Student: What chemical problem does this site on the thioredoxin domain-containing protein from Ustilaginales pose for a nanobody?

Tutor: It mixes greasy helical side chains with polar groups and loop backbone, so a binder must cover hydrophobic surface without stranding hydrogen-bonding partners. All structures here, and all verdicts on whether binding rises, falls or holds, are computed rather than measured.

Student: The target sequence is MTLTSSTSIPSASLTGSTPQYLIFFSSGNPPWCPDCVDAQPAINHVFGSSTADAHTVLVDRPDWKSPDNIFRTQFSITCIPTITKMINGKEVARIEDAECKTIDSVTKFIQ

The starting nanobody, numbered sequentially, is EVQLVESGGGVVQPGGSLRLSCVASRISISGSLMAWYRQTPGNQRDWLATITPVGDTRYADSVKGRFTVSRDNAKNTVYLQMNSLRPEDTALYYCRDYVNGYWGQGTLVTVSS

Computed backbone of the complex, before any changes:
Amino acid sequence: MTLTSSTSIPSASLTGSTPQYLIFFSSGNPPWCPDCVDAQPAINHVFGSSTADAHTVLVDRPDWKSPDNIFRTQFSITCIPTITKMINGKEVARIEDAECKTIDSVTKFIQ
Amino acid sequence: EVQLVESGGGVVQPGGSLRLSCVASRISISGSLMAWYRQTPGNQRDWLATITPVGDTRYADSVKGRFTVSRDNAKNTVYLQMNSLRPEDTALYYCRDYVNGYWGQGTLVTVSS
Repeated sequence: MTLTSSTSIPSASLTGSTPQYLIFFSSGNPPWCPDCVDAQPAINHVFGSSTADAHTVLVDRPDWKSPDNIFRTQFSITCIPTITKMINGKEVARIEDAECKTIDSVTKFIQ
Repeated sequence: EVQLVESGGGVVQPGGSLRLSCVASRISISGSLMAWYRQTPGNQRDWLATITPVGDTRYADSVKGRFTVSRDNAKNTVYLQMNSLRPEDTALYYCRDYVNGYWGQGTLVTVSS
């Protein structure tokens, strides 16, 4: 299992030379964001059966509502869920919202 | 004990410059997402700048063009170069390590004639 989650971002996600996936996702159980609730089965299925290196960045609702939050300012995240593919600390691709809700789209993204 | 220690604050006239340092001990920050914040009394900390482990930088609009964040991983240090300082830049300045979850103690900058 290479899927981890926390409110922080691991060093490996920001430095790794092989693909590192960041999954920006609402916090809570259940997640506070309905789109994240809808996407959770596909994300869990694909990353749960994959060897991809991935980390779920848990976004608290108050942090998301702040206009100067790090997700928007550093990572250009405009909606959740968003999954970014990182190589050598740089985003090389992303999928957002509806694309995160289907197994097919998420599977194709991490291939 | 793990610490982030800011230094370089002081009193400076408007239009002046200061360079702040944030030195980490007992942890390496070479792989960390580091940020600078500032705080005035009675207010939340305001984000100013971020630098990634690979050197990508982002800035708040209020400081863009005047402040520059940089890092020297060999010295386990992050810097904030502050130019064209204004009275509204008066604040307690903090660094933050997003990977390890630490804040520094802060260094005071006062911009006054």

How do they meet?

Tutor: The binder's CDR1 and CDR3 face the target's Pro10 and Ser11 and the helix bearing Ile70, Gln74 and Phe75. CDR2 spreads across Leu14, Thr15, Gln74 and the loop around Gly89.

Student: What does the mutation V54I do in CDR2?

Tutor: Computed binding stays about level. Valine rests against the target's Gly89, and isoleucine also reaches Lys90. The extra carbon seems tolerated but unrewarded, so the starting sequence remains the working design.

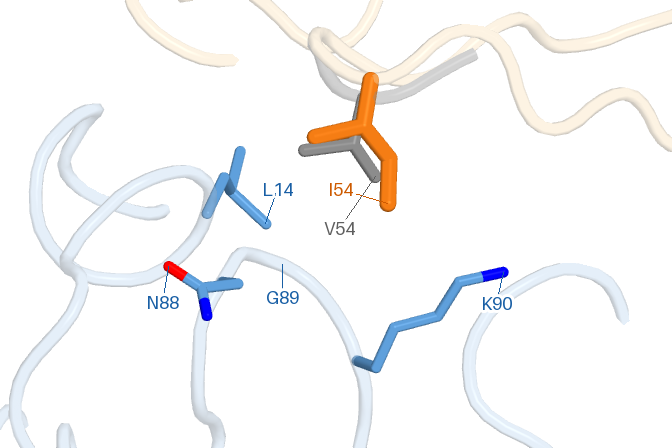
V54I beside the target's Leu14, Asn88, Gly89 and Lys90, with the old side chain gray, the new one orange and target residues blue. Here and below, any dashes link polar atoms that lie close in one sampled model; the description keeps to bonds found in a majority of the models.

Student: And T52S, in the same loop?

Tutor: It is predicted to weaken binding. Both residues only graze the target's Gln74, so contacts explain little. Threonine's methyl group may help shape the loop, and Thr52 stays.

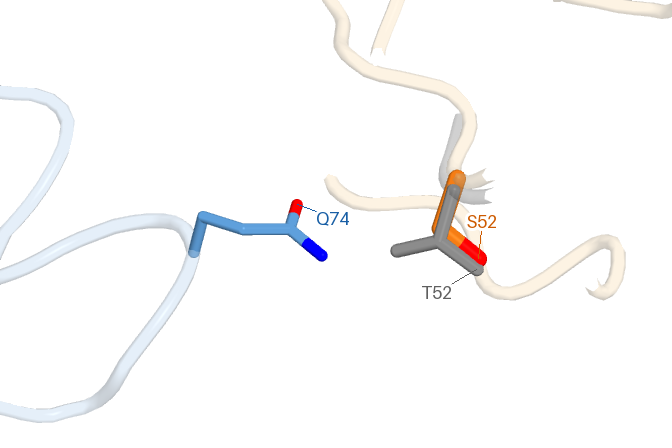
T52S with the target's Gln74.

Student: What about V99T in CDR3?

Tutor: Computed binding goes up. Valine lies against the target's Pro10 and Ser11, while threonine keeps the Pro10 contact and hydrogen-bonds to the backbone of Ile9. Elsewhere, the binder's Tyr98 meets Ile9, and its Arg58 bonds to the target's Gln74 backbone. A similar shape carrying a hydroxyl probably suits this exposed backbone. V99T enters the working design.

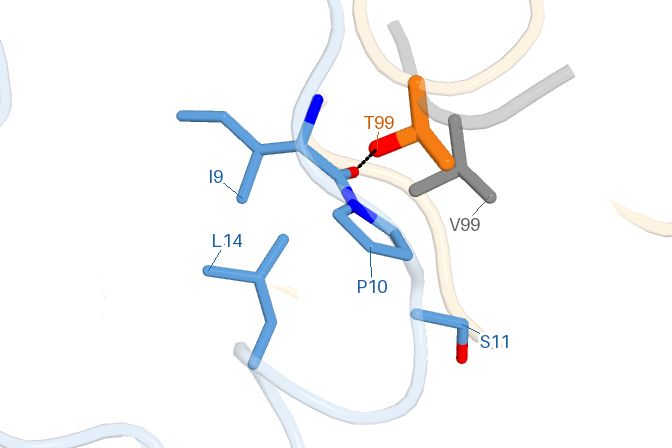
V99T with the target's Ile9, Pro10, Ser11 and Leu14.

Student: How does L33I fare in CDR1?

Tutor: Computed binding drops steeply. Leucine nestles against the target's Ile70, Gln74 and Phe75, whereas the isoleucine variant has no reliable placement. Isoleucine is equally greasy but branches nearer the backbone, which may spoil the fit.

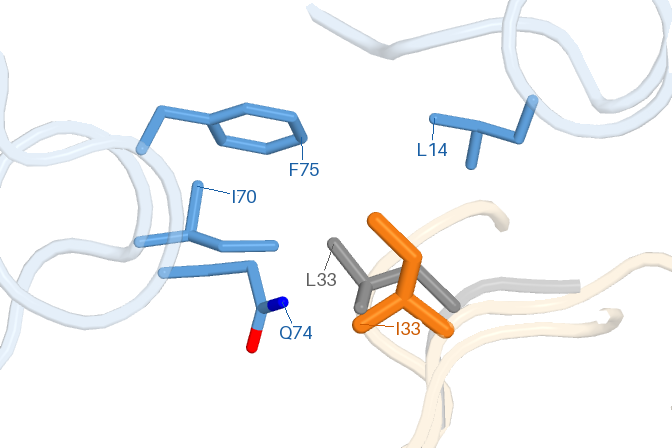
L33I with the target's Leu14, Ile70, Gln74 and Phe75.

Student: What happens with G55L in CDR2?

Tutor: This mutation is predicted to strengthen binding. Neither glycine nor leucine keeps steady contact with the target, so the interface offers no explanation. Replacing flexible glycine might restrain the loop, though that is a guess. The working design now carries V99T/G55L.

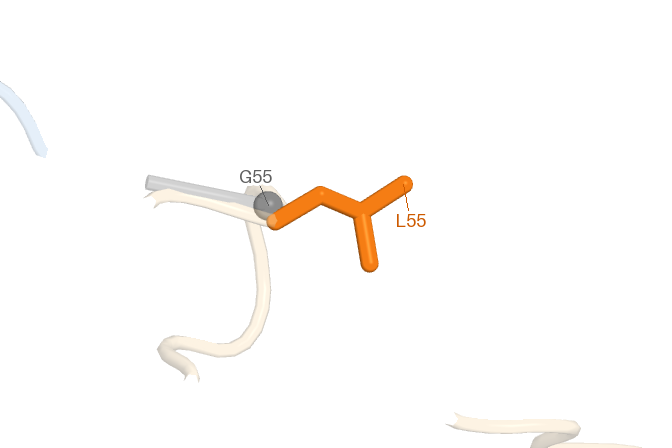
G55L, with no target residue near enough to draw.

Student: And G31A in CDR1?

Tutor: Computed binding goes down. Glycine's backbone hydrogen-bonds to the target's Ser11, but alanine merely brushes Ser11, Leu14 and Thr15. The binder's Tyr98 gains backbone bonds with the target's Ser8 and Ile9, while Arg58 loses its bond to the Gln74 backbone. Even a methyl group may hinder the close approach to Ser11, so glycine stays.

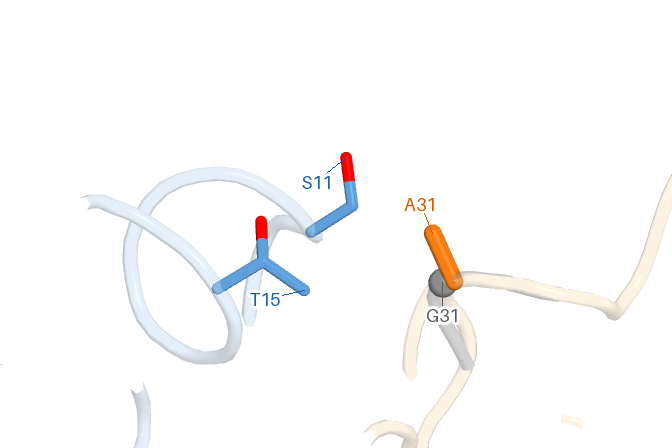
G31A with the target's Ser11 and Thr15.

Student: What does R58L do in CDR2?

Tutor: It is predicted to weaken binding severely. Arginine lies along the target's Gln74 and hydrogen-bonds to the backbone of Thr73 and Gln74. With leucine, the complex cannot be modelled with confidence. A purely hydrocarbon side chain plausibly leaves this polar spot unsatisfied.

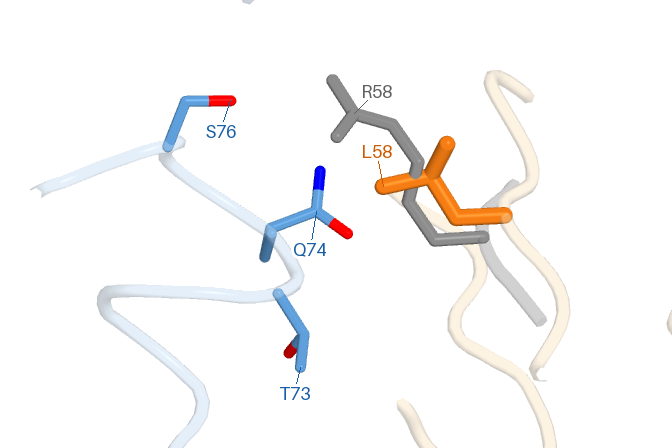
R58L with the target's Thr73, Gln74 and Ser76.

Student: How about T52F?

Tutor: Computed binding falls a long way. Threonine only skims the target's Gln74, and phenylalanine leaves the arrangement of the two proteins uncertain. The ring may be too bulky. Together with the serine result, this suggests that threonine's size suits the position.

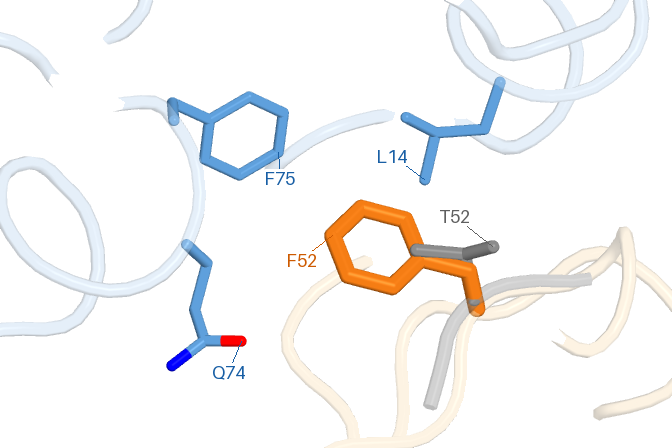
T52F with the target's Leu14, Gln74 and Phe75.

Student: What comes of L33P?

Tutor: A large fall in computed binding. Leucine's contacts with the target's Ile70, Gln74 and Phe75 give way to an uncertain docking. Proline has less reach and no backbone NH, so it may both uncover the patch and distort the binder.

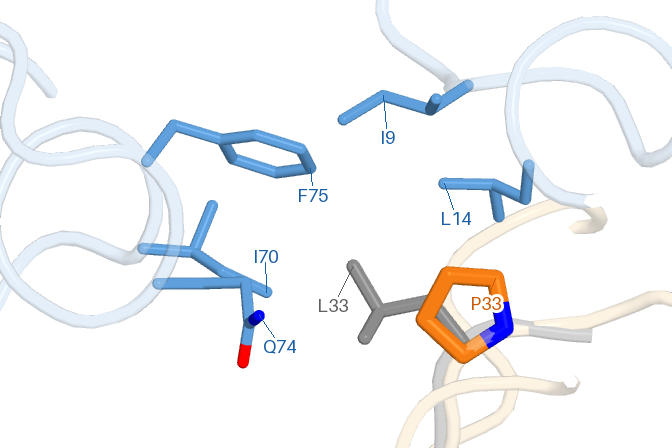
L33P laid onto the earlier design's pose, with the target's Ile9, Leu14, Ile70, Gln74 and Phe75.

Student: And L33I, now with G55L present?

Tutor: Again it is predicted to weaken binding greatly. No dependable arrangement replaces leucine's seat on the target's Ile70, Gln74 and Phe75, so the altered CDR2 does not appear to compensate.

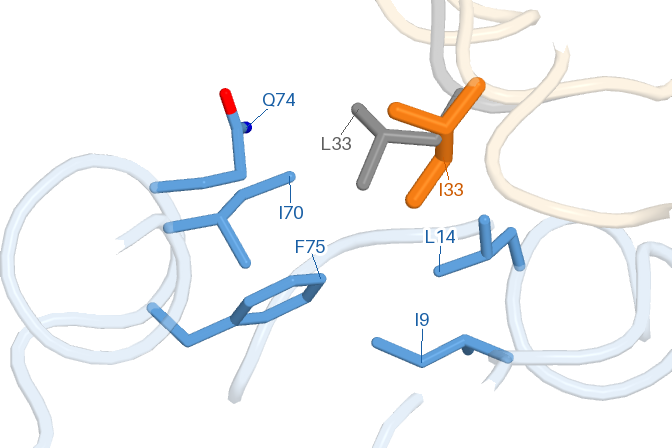
L33I with the target's Ile9, Leu14, Ile70, Gln74 and Phe75.

Student: What about V54H?

Tutor: Computed binding declines. Histidine trades valine's contact with the target's Gly89 for one with Asn88, and hydrogen-bonds to the backbone of Leu14 and Asn88. However, the binder's Arg58 loses its bond to the Gln74 backbone. Accommodating the polar ring may shift CDR2, costing more than the new bonds return. Valine stays.

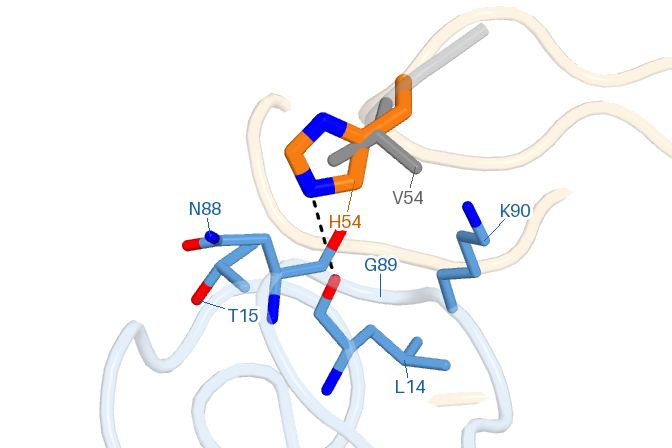
V54H with the target's Leu14, Thr15, Asn88, Gly89 and Lys90.

Student: How does L33T fare?

Tutor: Computed binding goes down sharply. Where leucine covers the target's Ile70, Gln74 and Phe75, threonine yields no trustworthy model of the complex. It branches early like isoleucine and brings a hydroxyl to a mostly greasy patch, both likely drawbacks.

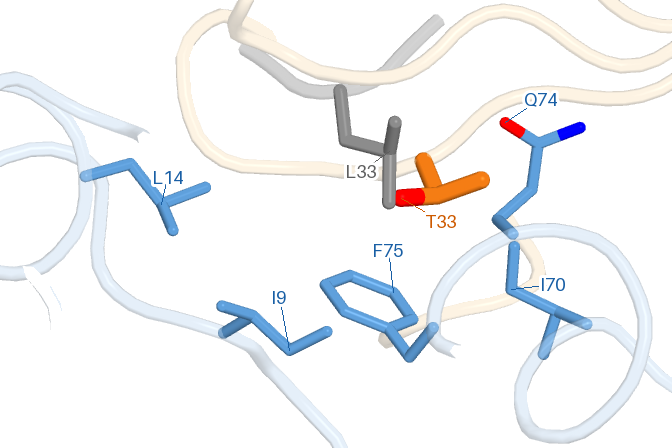
L33T with the target's Ile9, Leu14, Ile70, Gln74 and Phe75.

Student: And T50S in CDR2?

Tutor: It is predicted to strengthen binding. In the working design, threonine touches the target's Ile70 and hydrogen-bonds to Gln74. Serine gives up the Ile70 contact but keeps the bond, and the binder's Thr52 now settles against Gln74. Removing the methyl may let the loop sit more snugly. The working design becomes V99T/G55L/T50S.

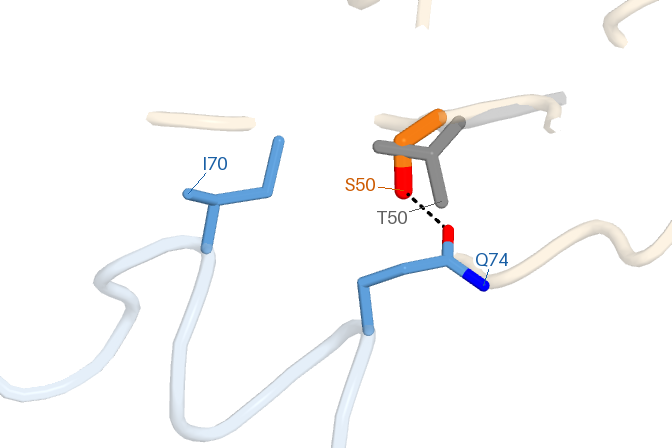
T50S with the target's Ile70 and Gln74.

Student: What does L33I do on this background?

Tutor: Computed binding again falls heavily, although this time the contacts can be read. Isoleucine retains the target's Ile70 and Phe75 but exchanges Gln74 for Leu14. CDR2 gains contacts with the target's Ser76, Asn88 and Lys90, the last a salt bridge. Meanwhile the binder's Gly31 and Thr99 lose their hydrogen bonds, and Tyr98 leaves the target's Phe71. Leucine's shape seems to keep the neighboring loops in register.

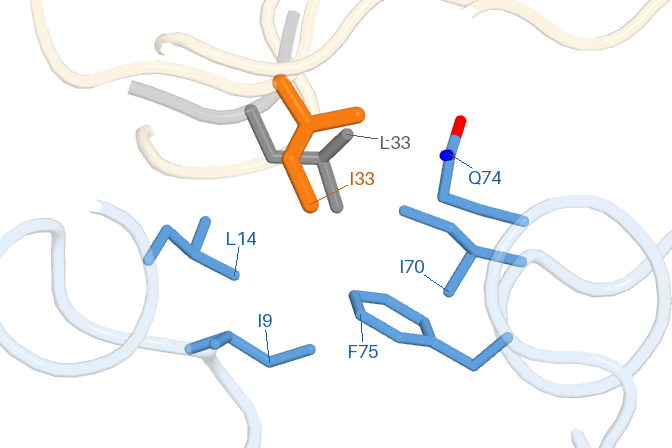
L33I with the target's Ile9, Leu14, Ile70, Gln74 and Phe75.

Student: What about S32M in CDR1?

Tutor: The mutation is predicted to weaken binding substantially. Serine lightly touches the target's Leu14, while methionine finds no lasting partner. The binder's Trp47 and Ser50 gain contact with the target's Ile70, and Trp47 with Asn69 too. But Leu33 leaves Gln74, Val54 leaves Gly89, and Arg58 loses its Gln74 backbone bond. The longer side chain may displace the binder, so serine stays.

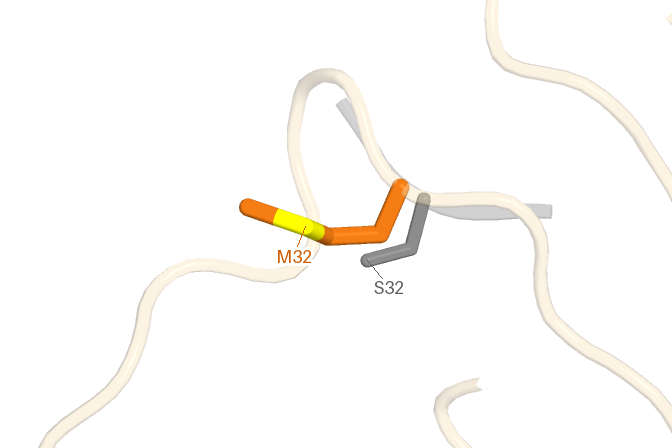
S32M, with no target residue near enough to draw.

Student: And R58S?

Tutor: Computed binding is essentially unchanged. Serine lacks arginine's bonds to the target backbone, but touches Thr73 and Gln74 and hydrogen-bonds to Gln74. The binder's Trp47 picks up the target's Asn69 and Ile70, and Ser50 also meets Ile70, while Leu33 and Asp56 let go of Gln74. Set beside leucine, this suggests that hydrogen bonding matters more here than charge or length. The working design keeps arginine.

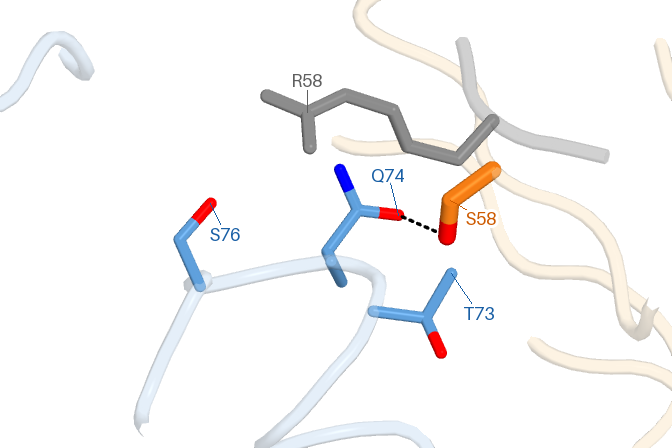
R58S with the target's Thr73, Gln74 and Ser76.

Student: Which design comes out best overall?

Tutor: The one carrying T50S/G55L/V99T. It is predicted to bind far more strongly than the start, with a confidently modelled interface.

Its sequence is EVQLVESGGGVVQPGGSLRLSCVASRISISGSLMAWYRQTPGNQRDWLASITPVLDTRYADSVKGRFTVSRDNAKNTVYLQMNSLRPEDTALYYCRDYTNGYWGQGTLVTVSS

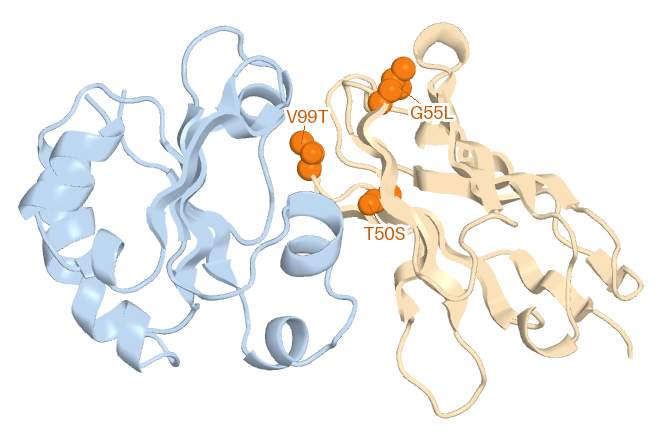
The whole final complex, with the target pale blue, the binder pale orange and side chains that differ from the start as orange spheres.

Student: So what does this target want from a binder?

Tutor: The predictions favor leucine at binder position 33, covering the target's Ile70, Gln74 and Phe75. Around Gln74 they favor hydrogen-bonding side chains: serine at 50 and arginine or serine at 58, with threonine alongside at 52. Near the target's Ile9 and Ser11, they favor threonine at 99 and glycine at 31, each positioned for a hydrogen bond involving backbone. Valine or isoleucine suits 54, and leucine is preferred to glycine at 55 for reasons the contacts leave open. The binder's Trp47, Pro53, Asp56 and Tyr98 also contribute contacts, though their alternatives are untested.

The predictions argue against early branching or proline at 33, added bulk at 31 or 32, serine or phenylalanine at 52, histidine at 54, and a greasy residue such as leucine at 58.